The starting design was a nanobody that found no reliable resting place on its target, a DUF1904 domain-containing protein from Williamsoniiplasma. Every structure and outcome here was computed, and none was measured at the bench.

Target sequence: MPTITISGIERKRMEDLYQEIDHISEMVNVHPTKLIFLFANDEVFSIEKTIYIQVEWKQRTDKEEIFAKYLKEFFKDDGDTVSVFFTDVNDKLFVNGRRMK

Starting nanobody: QVQLVESGGGLVQAGGSLRLSCAASGSIISGNTVGWYRQAPGKQREVVATSFRRGSKFYADSVKGRFTISRDNDKNTVDLQMNNLKPEDTADYYCRAGVNVGGGRSQGYWGQGTQVTVSS

The predicted pose of the binder on its target:
Amino acid sequence: MPTITISGIERKRMEDLYQEIDHISEMVNVHPTKLIFLFANDEVFSIEKTIYIQVEWKQRTDKEEIFAKYLKEFFKDDGDTVSVFFTDVNDKLFVNGRRMK
Amino acid sequence: QVQLVESGGGLVQAGGSLRLSCAASGSIISGNTVGWYRQAPGKQREVVATSFRRGSKFYADSVKGRFTISRDNDKNTVDLQMNNLKPEDTADYYCRAGVNVGGGRSQGYWGQGTQVTVSS
């Protein structure tokens, strides 16, 4: 269940990105119901105005570059830099008390 | 109800050009993100180009500099100009629109596809 956390954007821009969920689903080969977007509702302090994105998913090495480039193009006018960090998750996710595979 | 129809596919020699067109029923192109995808035999479908509703564009690295996506909201069309075509561009090409259906969700609509074959 991929989770995308975004810092350094306005809420409206997260809402705009969420409207692209079906396009993102096709790009990364993940059913839309498995994608979770977290609006961090904070500010990023950095010399360059940075949009910071953390993607937590089971490893999808073949999708990392295209998704990072998609996010860069989507947010290119929202900041100076779009940083995307991918983290591989383990099998310790539980949903409603049940371990997910 | 919502219908997308691709056209412009065909057989072309390597180095040649084709222009694909996606025509939509209603005003579905205006205000929505529209993309072109392709699927070669035995391969997963991949995004080729995206025209975002705010006007920015995305291109896959394999086509950047050679393909150009453009939209005409008045004609309710989205075109893909494909230049300097290569045999690896051979695929079925599909137009897709994401249309908001409320609740923070969008519904994807696909065209039937148009075949592009690039011969060496």

Numbering runs sequentially along each chain, without an antibody scheme. Each step made substitutions in the template, the best nanobody up to that point.

Step 1 introduced T33->Y in CDR1, and the binder was predicted to bind worse. Neither version settled on the target, so no contact could explain why the larger, aromatic side chain fared less well. The template was unchanged.

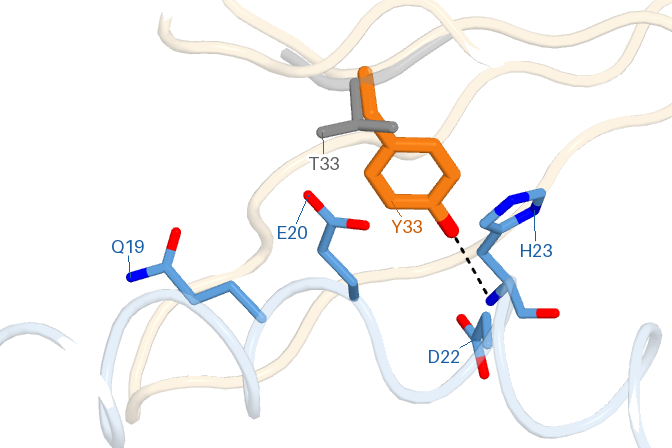
T33->Y near target Q19, E20, D22 and H23, with the old side chain gray, the new one orange and target residues blue. Here and below, any dashes link polar atoms that lie close in one sampled model; only those that persist from model to model count as bonds in the text.

Step 2 made S56->N in CDR2, and the predicted effect on binding was strongly favorable. The nanobody now took up a defined position, with N56 hydrogen-bonded to the backbone of target E73. Asparagine reaches farther than serine, and its amide may have supplied a missing anchor. This variant became the template.

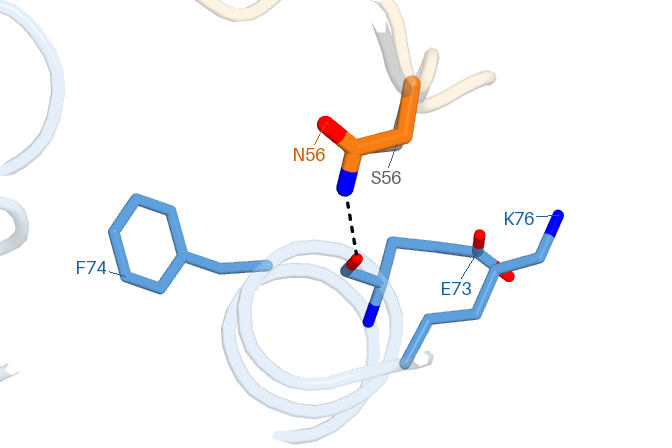
S56->N beside target E73, F74 and K76.

With that template as the baseline, step 3's R96->Q and G104->L, both in CDR3, raised predicted affinity. Arginine had formed a salt bridge with target D22 and rested against H23. Glutamine lay against both, hydrogen-bonding to the D22 backbone and to H23. Glycine 104 had only grazed target Y18, whereas leucine covered E15 and Y18 and made a backbone hydrogen bond to Q19. Elsewhere, binder R53 lost its bonds to target Q19 and E20. A closer fit to this helix may have outweighed the lost charge pairs, though neither substitution was tested alone. Both were carried forward.

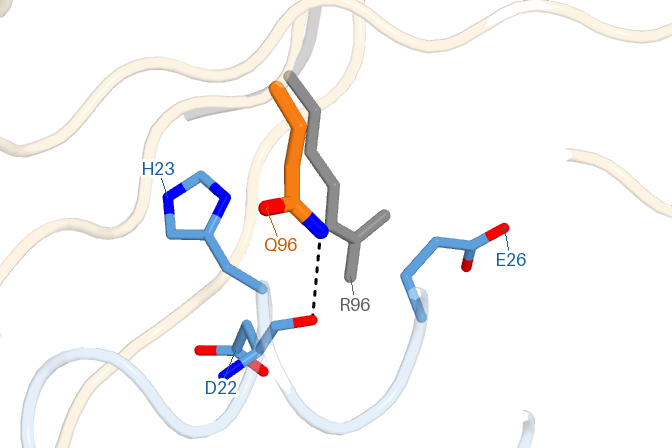
R96->Q among target D22, H23 and E26.

For step 4's K57->T variant, in CDR2, predicted affinity stayed about level. Both side chains merely brushed target E73, suggesting that the lysine's charge contributed little. The template kept K57.

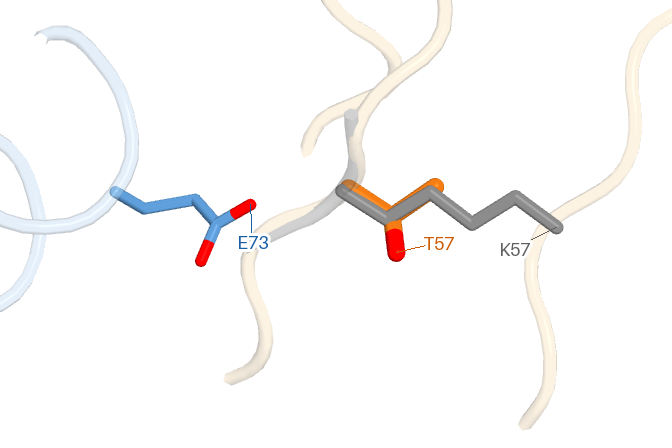
K57->T near target E73.

With F52->V and R54->G in CDR2, the binder of step 5 was expected to bind far worse. F52 had nestled against target Y70, E73 and F74, while R54 had lain along R13 despite their like charges. The variant had no dependable placement. Losing the ring from an aromatic patch was a plausible cause, but so was the added flexibility of glycine. Neither was kept.

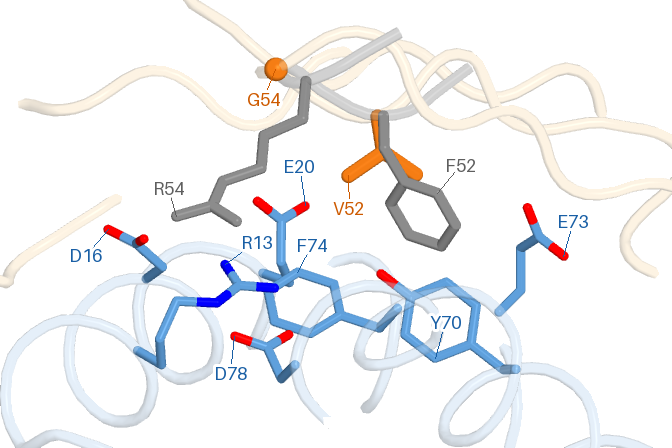
F52->V and R54->G with target R13, D16, E20, Y70, E73, F74 and D78.

Step 6 combined G98->L and S106->A in CDR3, and the computed effect was detrimental. Leucine lay against target E20 and H23, where glycine had scarcely reached H23. Alanine touched target Q19 but lacked the hydroxyl with which serine had bonded to the Q19 backbone and D22. Binder T33 also lost its hold on target H23. The new packing may not have repaid these losses, and the pair was dropped.

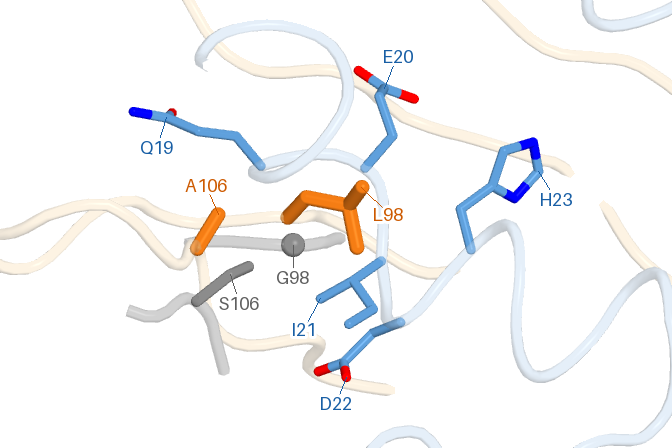
G98->L and S106->A with target Q19, E20, I21, D22 and H23.

Against the same template, step 7's N100->G and Q107->T in CDR3 lowered predicted affinity. T107 gained a backbone hydrogen bond to target D22, which glutamine had hardly touched. Glycine, however, gave up asparagine's hydrogen bond to target Q19, and binder L104 and S106 lost theirs as well. Although binder R53 picked up a bond to Q19, CDR3's grip there appeared looser. Both were discarded.

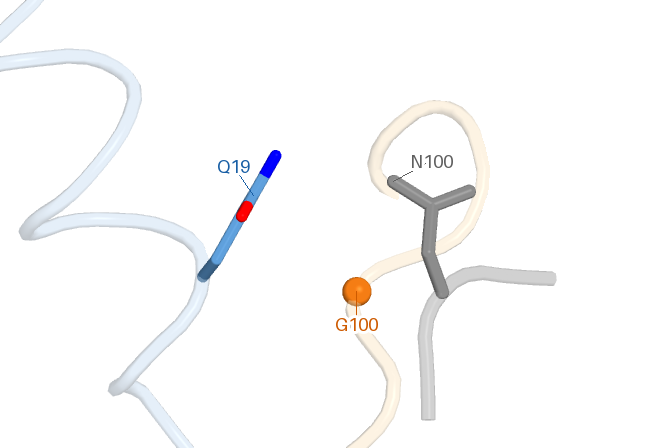
N100->G beside target Q19.

For step 8's variant, with G98->P and N100->D in CDR3, predicted affinity fell sharply. Proline, like glycine, made only glancing contact, and aspartate held no lasting contact in place of the bond to target Q19. Binder Q96 and L104 also lost hydrogen bonds. Proline may have constrained the loop, or the acidic helix may have repelled aspartate. The template stood.

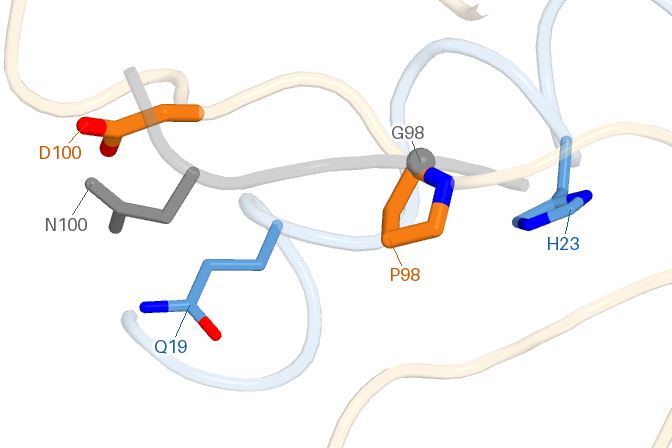
G98->P and N100->D near target Q19 and H23.

With T33->S and G98->L in place in step 9, the binder was predicted to bind better. Threonine had hydrogen-bonded to target E20, bonded to H23 through its backbone, and pressed against both. Serine bonded to both with its side chain, while L98 provided packing against them. Binder G35 gained a backbone bond to target H23, and binder N56 gained one to the backbone of target F74. Since leucine had also appeared in step 6, its value seemed to depend on its partners, and removing threonine's methyl group may have made room for it. The pair entered the template.

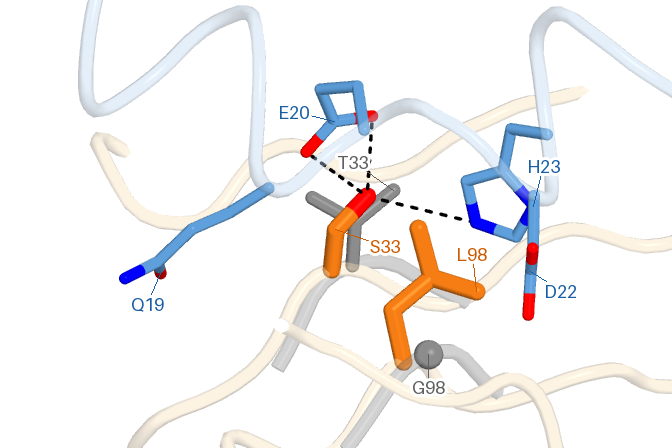
T33->S and G98->L with target Q19, E20, D22 and H23.

Step 10 paired G35->D in CDR1 with F52->R, and the predicted effect was severely detrimental. No stable arrangement remained. G35 had bonded to target H23 through its backbone, and F52 had sat among target E20, Y70, E73 and F74. Aspartate may have crowded the former site, or arginine may have been a poor substitute for a ring at the latter. Neither was retained.

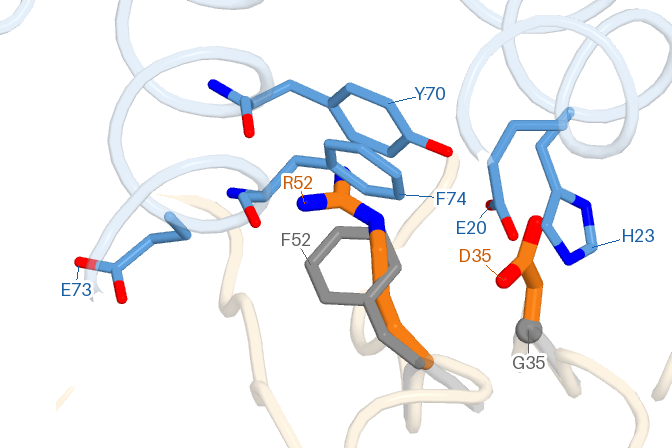
G35->D and F52->R, laid onto the template's pose, with target E20, H23, Y70, E73 and F74.

Relative to the template, step 11's L104->I and G108->A in CDR3 greatly lowered predicted affinity. Isoleucine, which branches closer to the backbone, kept target Y18 and gained a backbone bond to Q19, but no longer covered E15. Alanine touched target D22 without glycine's backbone hydrogen bond to it. Either small change of shape could have displaced the loop. Both were set aside.

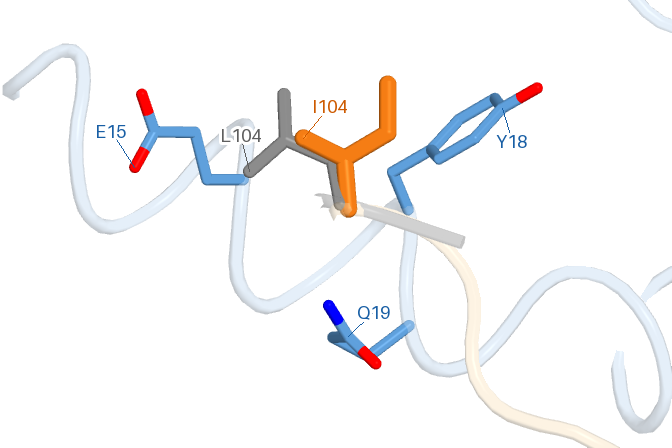
L104->I beside target E15, Y18 and Q19.

For step 12's variant, R53->K in CDR2 with Q96->L, computed affinity was about unchanged. Arginine had paired with target D16 while lying unfavorably near K12, and lysine did neither, only skimming Q19. Leucine traded glutamine's hydrogen bond to target H23 for packing against D22 and H23. Binder G35 and G108 lost their backbone bonds too, so these seemed dispensable, unless the gains masked the loss. The template stayed as it was.

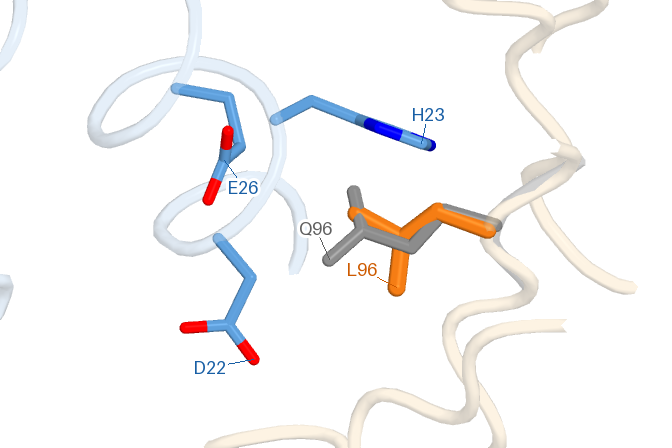
Q96->L among target D22, H23 and E26.

With L98->F and L104->Y in place in step 13, the binder was expected to bind much worse, and it lost its defined position. The leucines had fitted against target E20 and H23, and against E15 and Y18, respectively. One or both rigid rings were perhaps too bulky for the helix surface. The leucines stayed.

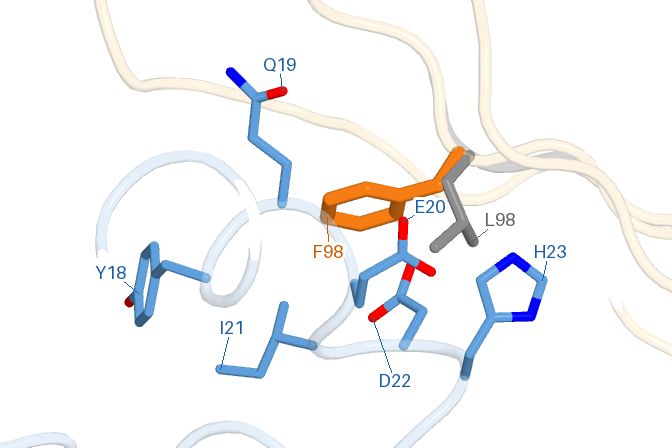
L98->F with target Y18, Q19, E20, I21, D22 and H23.

Step 14 made F58->D in CDR2, and the modelled effect was strongly detrimental. Phenylalanine had spanned target M27, I66, K69, Y70 and E73, whereas the variant failed to settle. Aspartate probably left this largely hydrophobic patch uncovered while bringing a negative charge near E73. F58 was retained.

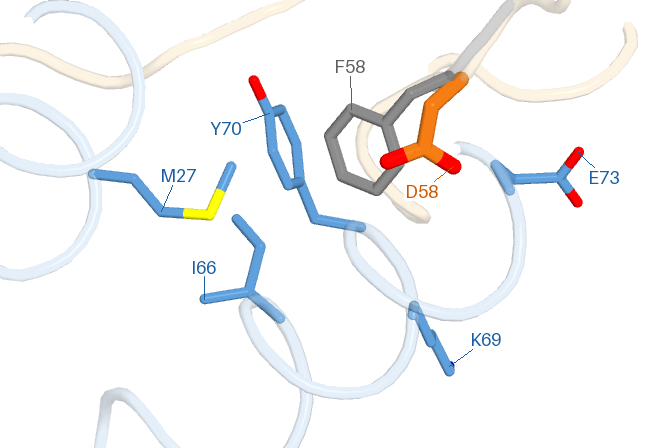
F58->D, laid onto the template's pose, with target M27, I66, K69, Y70 and E73.

Compared with the template, step 15's S33->L lowered predicted affinity. Leucine lay against target E20 and H23 but could not reproduce serine's hydrogen bonds to them. Binder V47 also shifted from target I66 to H23. The site appeared to favor a small polar residue over added bulk, and serine stayed.

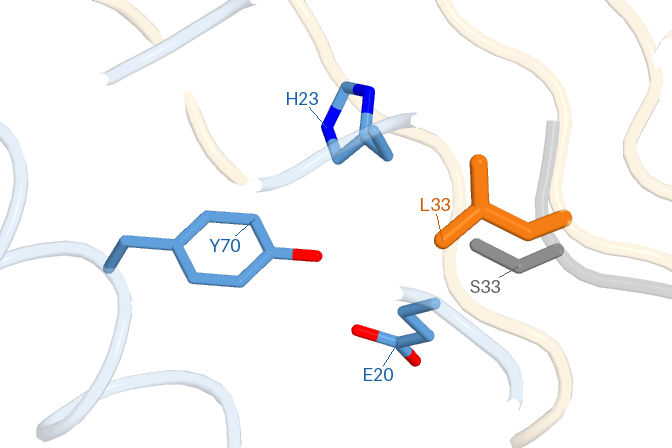
S33->L with target E20, H23 and Y70.

For step 16's R105->K variant, in CDR3, predicted affinity held about steady. Arginine had only grazed target D22, and lysine made no persistent contact, so little seemed to rest on this side chain. The template kept R105.

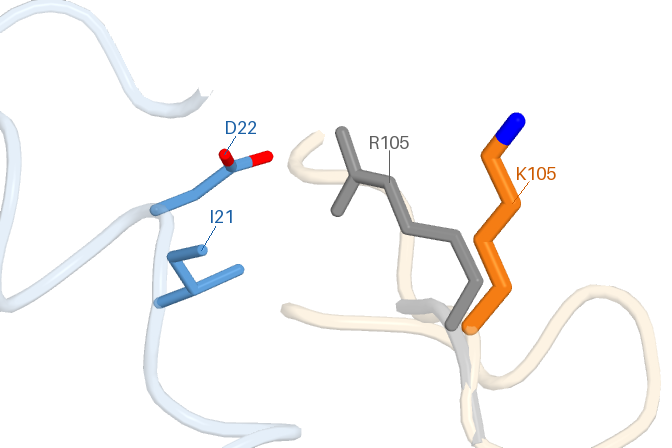
R105->K near target I21 and D22.

With S33->Y and N56->H in place in step 17, the binder was predicted to bind far worse. Tyrosine lay against target E20 and H23, bonding to H23 but no longer to E20. Histidine kept the bond to the backbone of target E73 and lost that to F74, instead touching K76 and bonding to D77. The larger residues may have shifted the fit despite their new contacts, consistent with the earlier trouble with bulk at position 33. Neither was adopted.

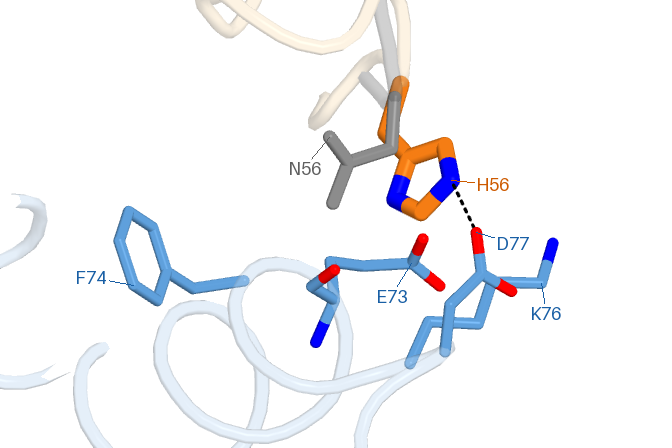
N56->H with target E73, F74, K76 and D77.

Step 18 made G108->R, and the predicted effect was strongly detrimental. Arginine formed a salt bridge with target E26, but glycine's backbone bond to D22 vanished, and binder S33 and G35 lost their bonds to target H23. Together with step 11, this suggested that the position had little room for a side chain. Glycine remained.

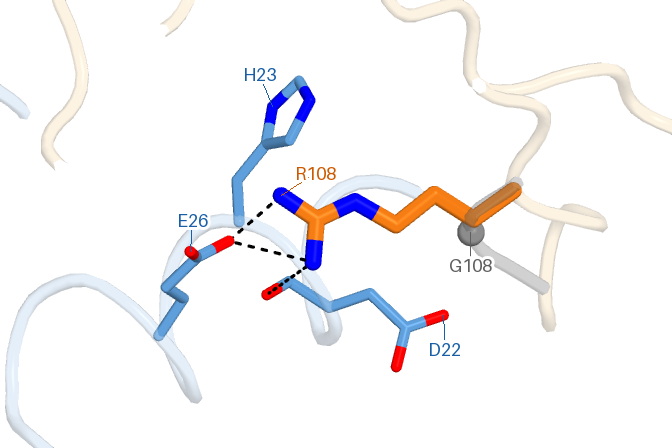
G108->R among target D22, H23 and E26.

The best design was therefore the template from step 9, carrying T33->S, S56->N, R96->Q, G98->L and G104->L. It had a confidently modelled interface and was predicted to bind far better than the start.

Final nanobody: QVQLVESGGGLVQAGGSLRLSCAASGSIISGNSVGWYRQAPGKQREVVATSFRRGNKFYADSVKGRFTISRDNDKNTVDLQMNNLKPEDTADYYCQALVNVGGLRSQGYWGQGTQVTVSS

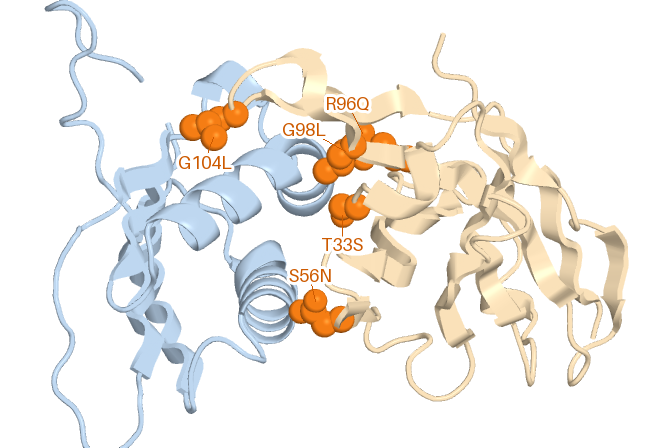
The final complex, with the target pale blue, the binder pale orange and side chains that differ from the start as orange spheres.

The predictions favored a binder that gripped two neighboring helical surfaces. On the one formed by target M27, I66, Y70, E73 and F74, they favored aromatic rings at binder positions 52 and 58, with the clearest evidence for F58. They also favored asparagine at 56, bonding to the backbone of target E73 and F74.

Along the target helix from E15 to E26, the preferred binder had a small hydrogen-bonding residue at 33, leucines at 98 and 104, and polar N100 and S106 near target Q19. Glycines at 35 and 108 lay close to target H23 and D22. Much of this support came from paired substitutions, so individual contributions remained uncertain. Binder positions 57 and 105 tolerated the changes tried, as did 53 and 96 together.

The predictions disfavored bulk at binder positions 33 and 108, rings at both 98 and 104, and small or charged replacements for the phenylalanines. Even on this acidic surface, a close fit appeared to matter more than an added salt bridge.